# Minibinder design against a Rhizobacter DUF1488 protein

The target is a DUF1488 domain-containing protein from Rhizobacter sp. Root1221.

Target sequence: MRQLRRHPSPQPGRSARLFTRSLAMTTPFPAFFHPDSKAVRFSVLIDDQPVGASITQSTLHYRFRPTSVNEDPLETYTANAKQIEDAVRRRVAEGSLEPVMVREFDLRQGV

Starting binder: QREALRRLGFTEEELRELEREERRMDRLVRLAAEGDPSVTAEEAERASDAYDRAYRRLRRARQ

Predicted complex (target, then binder):
């Protein structure tokens, strides 16, 4: 009974392609730290559509906590989420595809 | 983008370095969005780190 198809290996459904949890289909997913890639993955609602994005632990550290050690990247993201989400909105407005990889350059203001 | 970086004082060689890293990151993101099984989100995240390492190095050299 070999069968069936397909879906098993899986194209990720709509869930922001390759790095969203497969649970939250109708709402944005909450931010989480992905240990293998050392990045916080999150979503931003833009025009009521979730857009997947990621910011690495290194980017969070050098931008927001440059003198800290042992800081928690998820806490750093949470403390700065508005600025990070605003950067994602600008990147999408400029034509970037999801998933949006947030860089330090994206976090500057007015330049 | 290029113009904003040029206003920060980067040379043409430095701009080319950052643009190469940006193009690599953008290509990986596009392939991941298309579902290419040879590209993972981790690869795209590593590419964004490579861009940021270059950006930090070049920006610090101007201080």

All structures and binding effects described here are computed, not measured.

## 1. E45K

E45K likely makes the binder much looser than the starting design, which remains the running best. Binder E45, on helix 3, hydrogen-bonds to target S37 and S54, packs against A39 and M101, and forms a salt bridge with R41. Lysine cannot accept hydrogen bonds and would repel the arginine, which may explain why the mutant has no reliable pose.

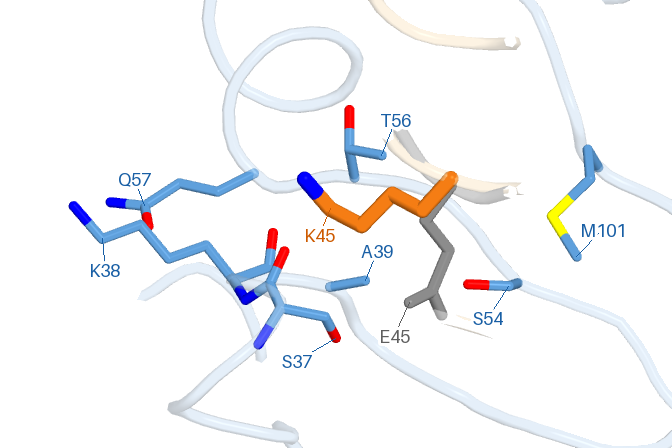
E45K laid onto the earlier pose near target S37, A39 and S54, with the old side chain gray, the new one orange and target residues blue. These views use one predicted model apiece and draw its polar contacts as dashes; some don't hold up in repeat predictions, and the text doesn't count them.

## 2. V29F

V29F is predicted to be strongly unfavorable and is dropped. Binder V29, on helix 2, rests against target L97 and P99. Phenylalanine is also hydrophobic, but the mutant cannot be placed with confidence, suggesting that the ring is too bulky here.

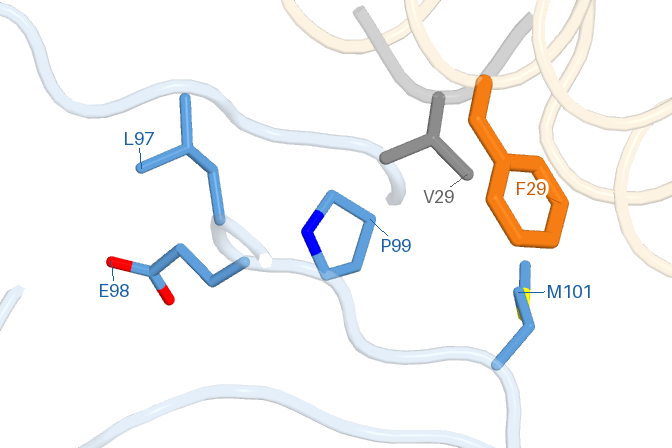
V29F beside target L97, E98, P99 and M101.

## 3. A33M

With A33M, the expected result is better binding, and this mutant becomes the running best. Binder A33, on helix 2, only grazes target R17 and E98. The longer methionine reaches target L97, plausibly adding hydrophobic packing.

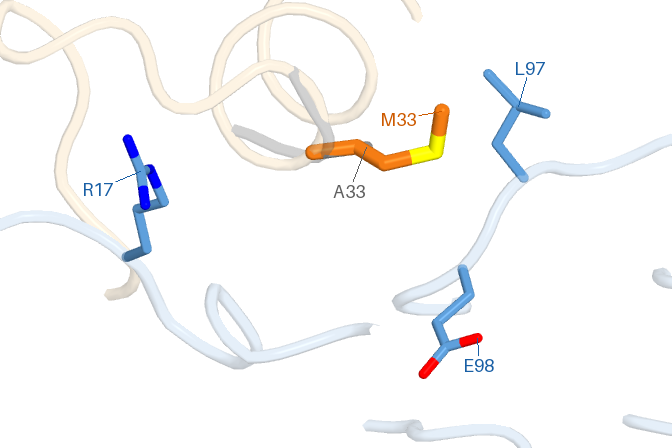
A33M with target R17, L97 and E98.

## 4. Q1E/E34K/D36A

Q1E/E34K/D36A is computed to be unfavorable for binding and is not kept. Binder residue 1 trades a hydrogen bond to target R103 for a salt bridge and stays against F105. Binder positions 34 and 36 make no lasting contact before or after. The pose shifts, bringing binder E42 against target H34 and near the like-charged target D36. That repulsion may contribute, but no single edit can be blamed.

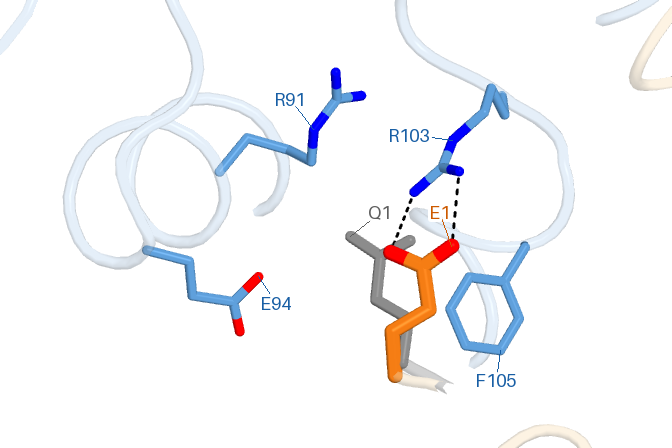
Q1E near target R103 and F105.

## 5. E45L

The E45L substitution sharply reduces predicted affinity and is discarded. Leucine could in principle pack against target A39 and M101, but it offers nothing to S37, S54 or R41. No dependable pose emerges, so hydrophobic contact alone seems unable to replace the carboxylate.

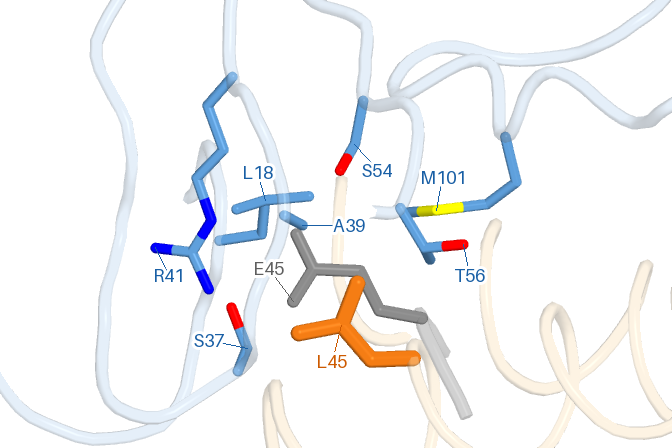
E45L laid onto the earlier pose near target S37, R41, S54 and M101.

## 6. D52E

For the D52E mutant, modelled binding strength shrinks greatly, so aspartate stays. Binder D52, on helix 3, hydrogen-bonds to target T59 and the E104 backbone, and packs against R103 and E104. Glutamate keeps the T59 bond but loses the backbone bond and packs against T59 and Y62 instead, still near the negative charge of E104.

As the pose shifts, binder V29 and R30 leave target L97, while binder D26 and V29 meet target M101. The site appears to need a short side chain as well as a hydrogen-bond acceptor.

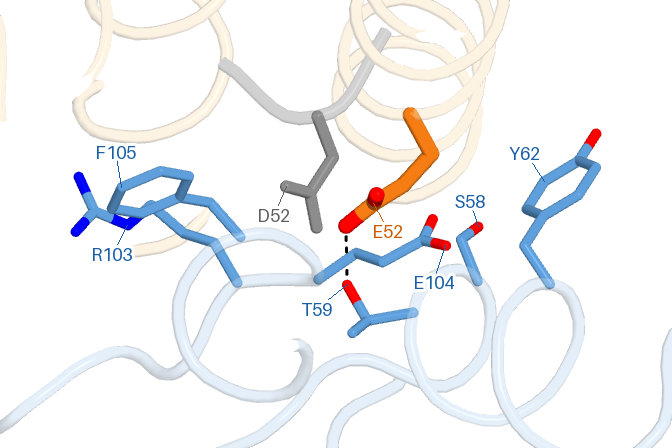
D52E among target T59, Y62, R103 and E104.

## 7. E22K

E22K likely makes the binder far looser than the running best and is set aside. Binder E22, on helix 2, forms a salt bridge with target R103. Lysine presumably turns that attraction into repulsion, and the mutant has no convincing pose.

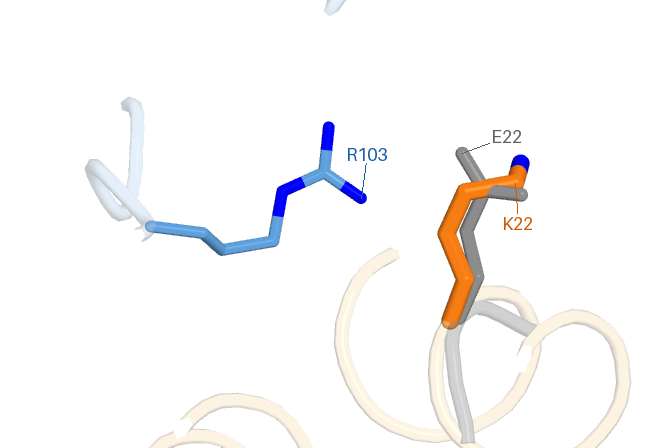
E22K laid onto the earlier pose beside target R103.

## 8. V29A/E45A/D49S

V29A/E45A/D49S has a strongly unfavorable predicted effect and is not carried forward. In a shifted pose, binder A29 touches target P99 and M101 rather than L97 and P99. Binder A45 retains only packing against target S37. On helix 3, binder D49 hydrogen-bonds to target T56, which serine hardly reaches.

A new salt bridge from binder D26 to target R91 does not make up the difference. Losing the polar contacts of E45 fits the earlier results, though the edits cannot be separated.

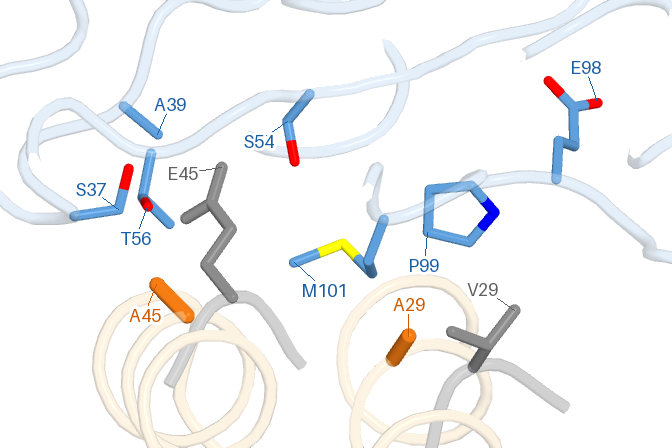
V29A and E45A with target S37, S54, P99 and M101.

## 9. A4E

Were the binder to take on A4E, a large loss of binding would be expected, so alanine stays. Binder A4, on helix 1, lies against target F105. The mutant lacks a trustworthy pose, perhaps because a larger, charged side chain fits poorly against the aromatic ring.

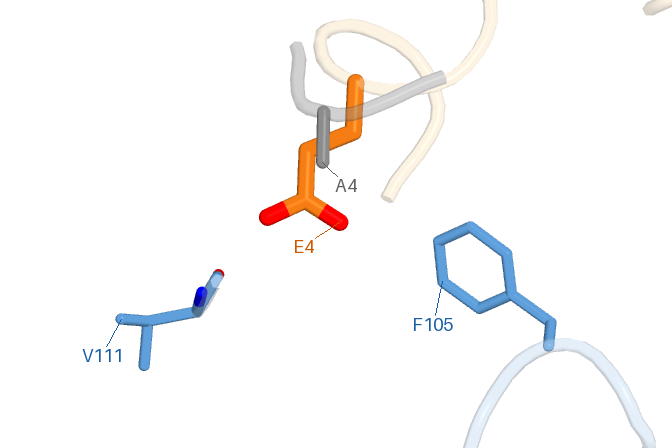
A4E near target F105 and V111.

## 10. M25E

M25E is computed to be very unfavorable for binding and is dropped. In the running best, binder M25 on helix 2 packs against target M101 and R103. Glutamate might seem a natural partner for arginine, yet the mutant cannot be placed reliably. The position probably depends on nonpolar packing.

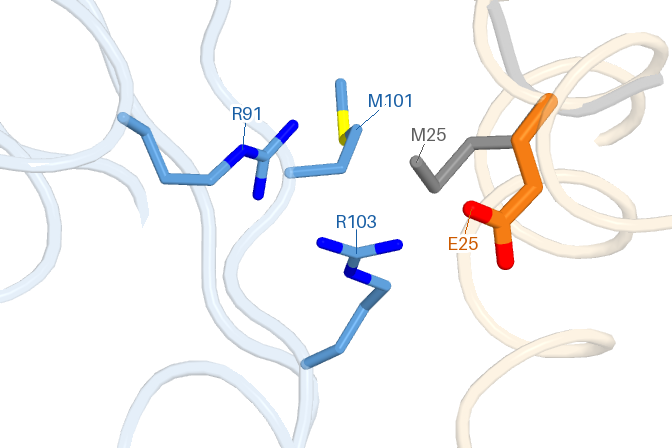
M25E laid onto the earlier pose near target R91, M101 and R103.

## 11. E45P

The E45P substitution greatly reduces predicted affinity and is not kept. Proline removes the side chain's bonds to target S37, S54 and R41, and may also distort helix 3. No credible pose results, as with lysine and leucine, pointing to the missing carboxylate as the shared cause.

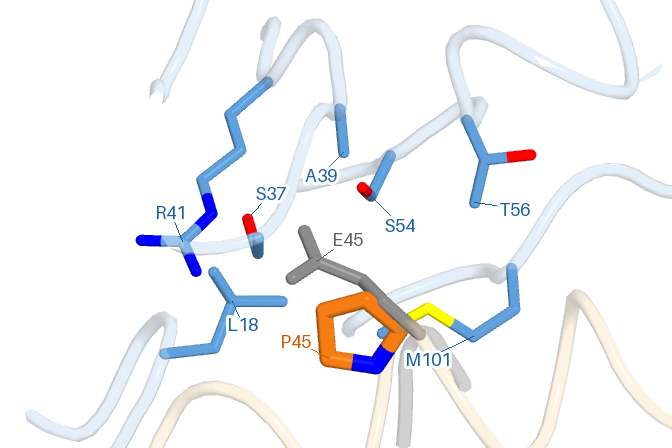
E45P laid onto the earlier pose near target S37, R41 and S54.

## 12. A41L

For the A41L mutant, modelled binding strength grows, making it the running best, with M33 retained. Binder A41, on helix 3, only brushes target R41 in the preceding model. Leucine packs against both R41 and P99 of the target. Filling this space apparently outweighs the loss of packing by binder E45 and S48 on target M101.

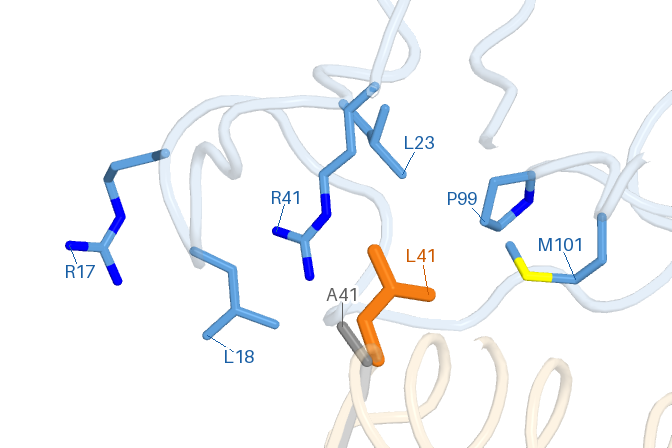
A41L with target R41, P99 and M101.

## 13. Q1V/D52K/R59E

Q1V/D52K/R59E likely makes the binder much looser than the running best and is discarded. Valine cannot keep the side-chain hydrogen bond from binder Q1 to target R103. Binder R59 has no steady contact to lose. Lysine at binder position 52 could complement target E104, but it removes the short acceptor that engages T59 and the E104 backbone. This fits the D52E result, though without a reliable pose or separate edits the cause is uncertain.

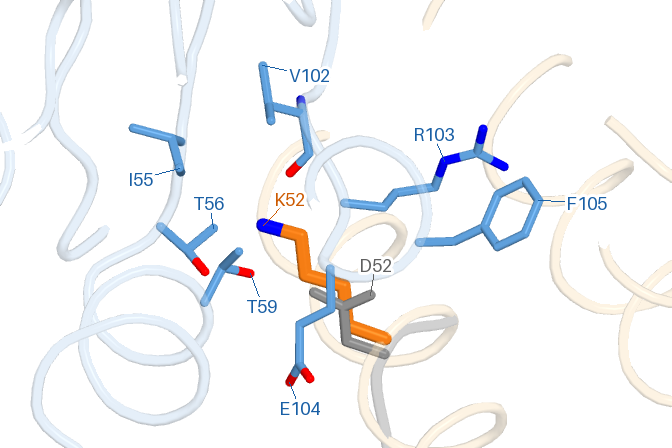
D52K laid onto the earlier pose near target T59, R103 and E104.

## 14. Y51I

Y51I is predicted to be highly unfavorable, so tyrosine stays. Binder Y51, on helix 3, packs against target R103, and aromatic rings generally pair well with arginine. The mutant has no dependable pose, perhaps because short, branched isoleucine cannot offer the same flat surface.

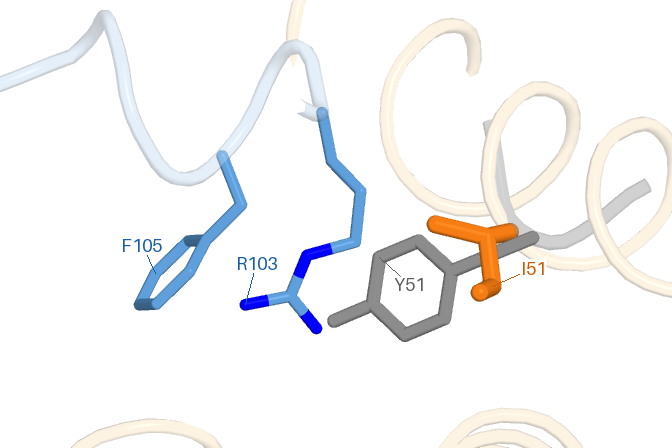
Y51I laid onto the earlier pose beside target R103 and F105.

## 15. R56M

With R56M, the expected result is a large loss of binding, and the edit is dropped. Binder R56, on helix 3, packs against target Y62 and forms a salt bridge with E104. Methionine is long but uncharged, and the mutant cannot be placed confidently. The positive charge probably matters, especially with binder D52 also near target E104.

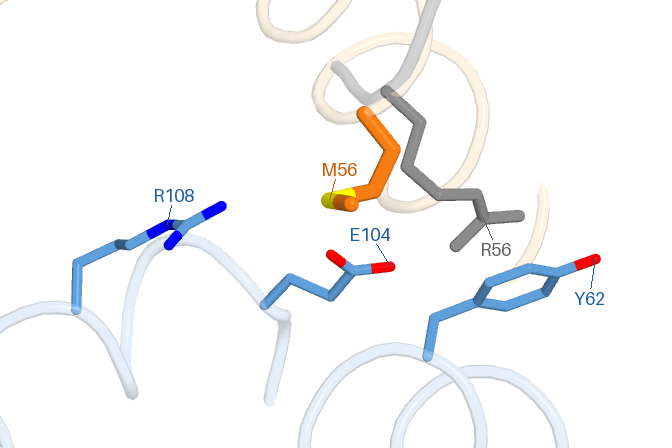
R56M laid onto the earlier pose near target Y62, E104 and R108.

## 16. M33A/L41F/R62K

M33A/L41F/R62K is computed to be favorable for binding and becomes the running best. Binder M33, by now packed against target R21, M25 and P99, reverts to an alanine that only skims E98 and P99. Binder F41 keeps leucine's contact with target P99 and exchanges target R41 for F19. Binder E45 regains target M101, while binder position 62 has no steady contact either way. The new aromatic packing is a plausible source of the gain, but no mutant isolates it.

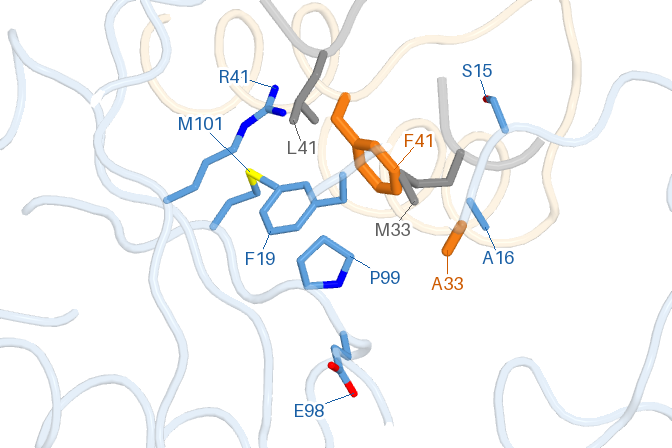
L41F and M33A with target F19, R41, E98 and P99.

## The best design

Mutant 16 is the best overall. It differs from the start only by A41F/R62K, has a confidently modelled interface and is predicted to bind far better.

Final binder: QREALRRLGFTEEELRELEREERRMDRLVRLAAEGDPSVTFEEAERASDAYDRAYRRLRRAKQ

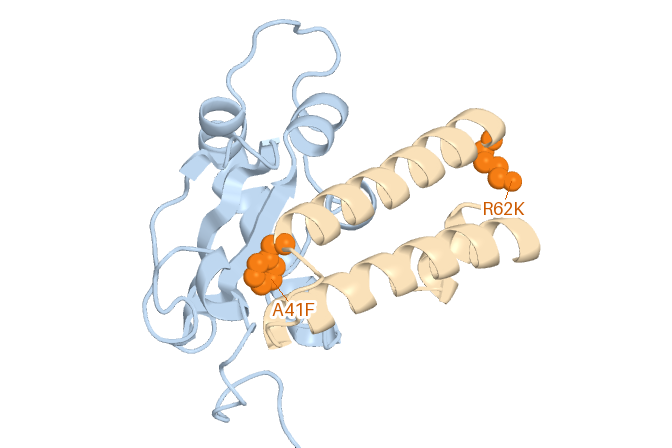
The final complex, with the target pale blue, the binder pale orange and the side chains that differ from the start as orange spheres.

## What this target wants

The predictions favor keeping the polar contacts of helix 3. Binder E45 supplies a carboxylate to target S37, S54 and R41, the short D52 engages target T59 and the E104 backbone, and R56 pairs with target E104. Binder D49 bonds to target T56, though it is never edited alone. Around target R103, the models prefer an acid at binder position 22, a nonpolar chain at 25 and an aromatic ring at 51.

The favored hydrophobic residues vary in size: small at binder position 4, which joins L5 and Y55 against target F105; compact at 29, near target P99 and M101; and large at 41, against target P99 and, with phenylalanine, F19. Methionine at 33 helps in the starting background, but the best design does without it.

The predictions argue against reversing the charge at 22 or 45, neutralizing 45 or 56, lengthening 52, placing an acid at 4 or 25, putting a bulky ring at 29 and removing the ring at 51.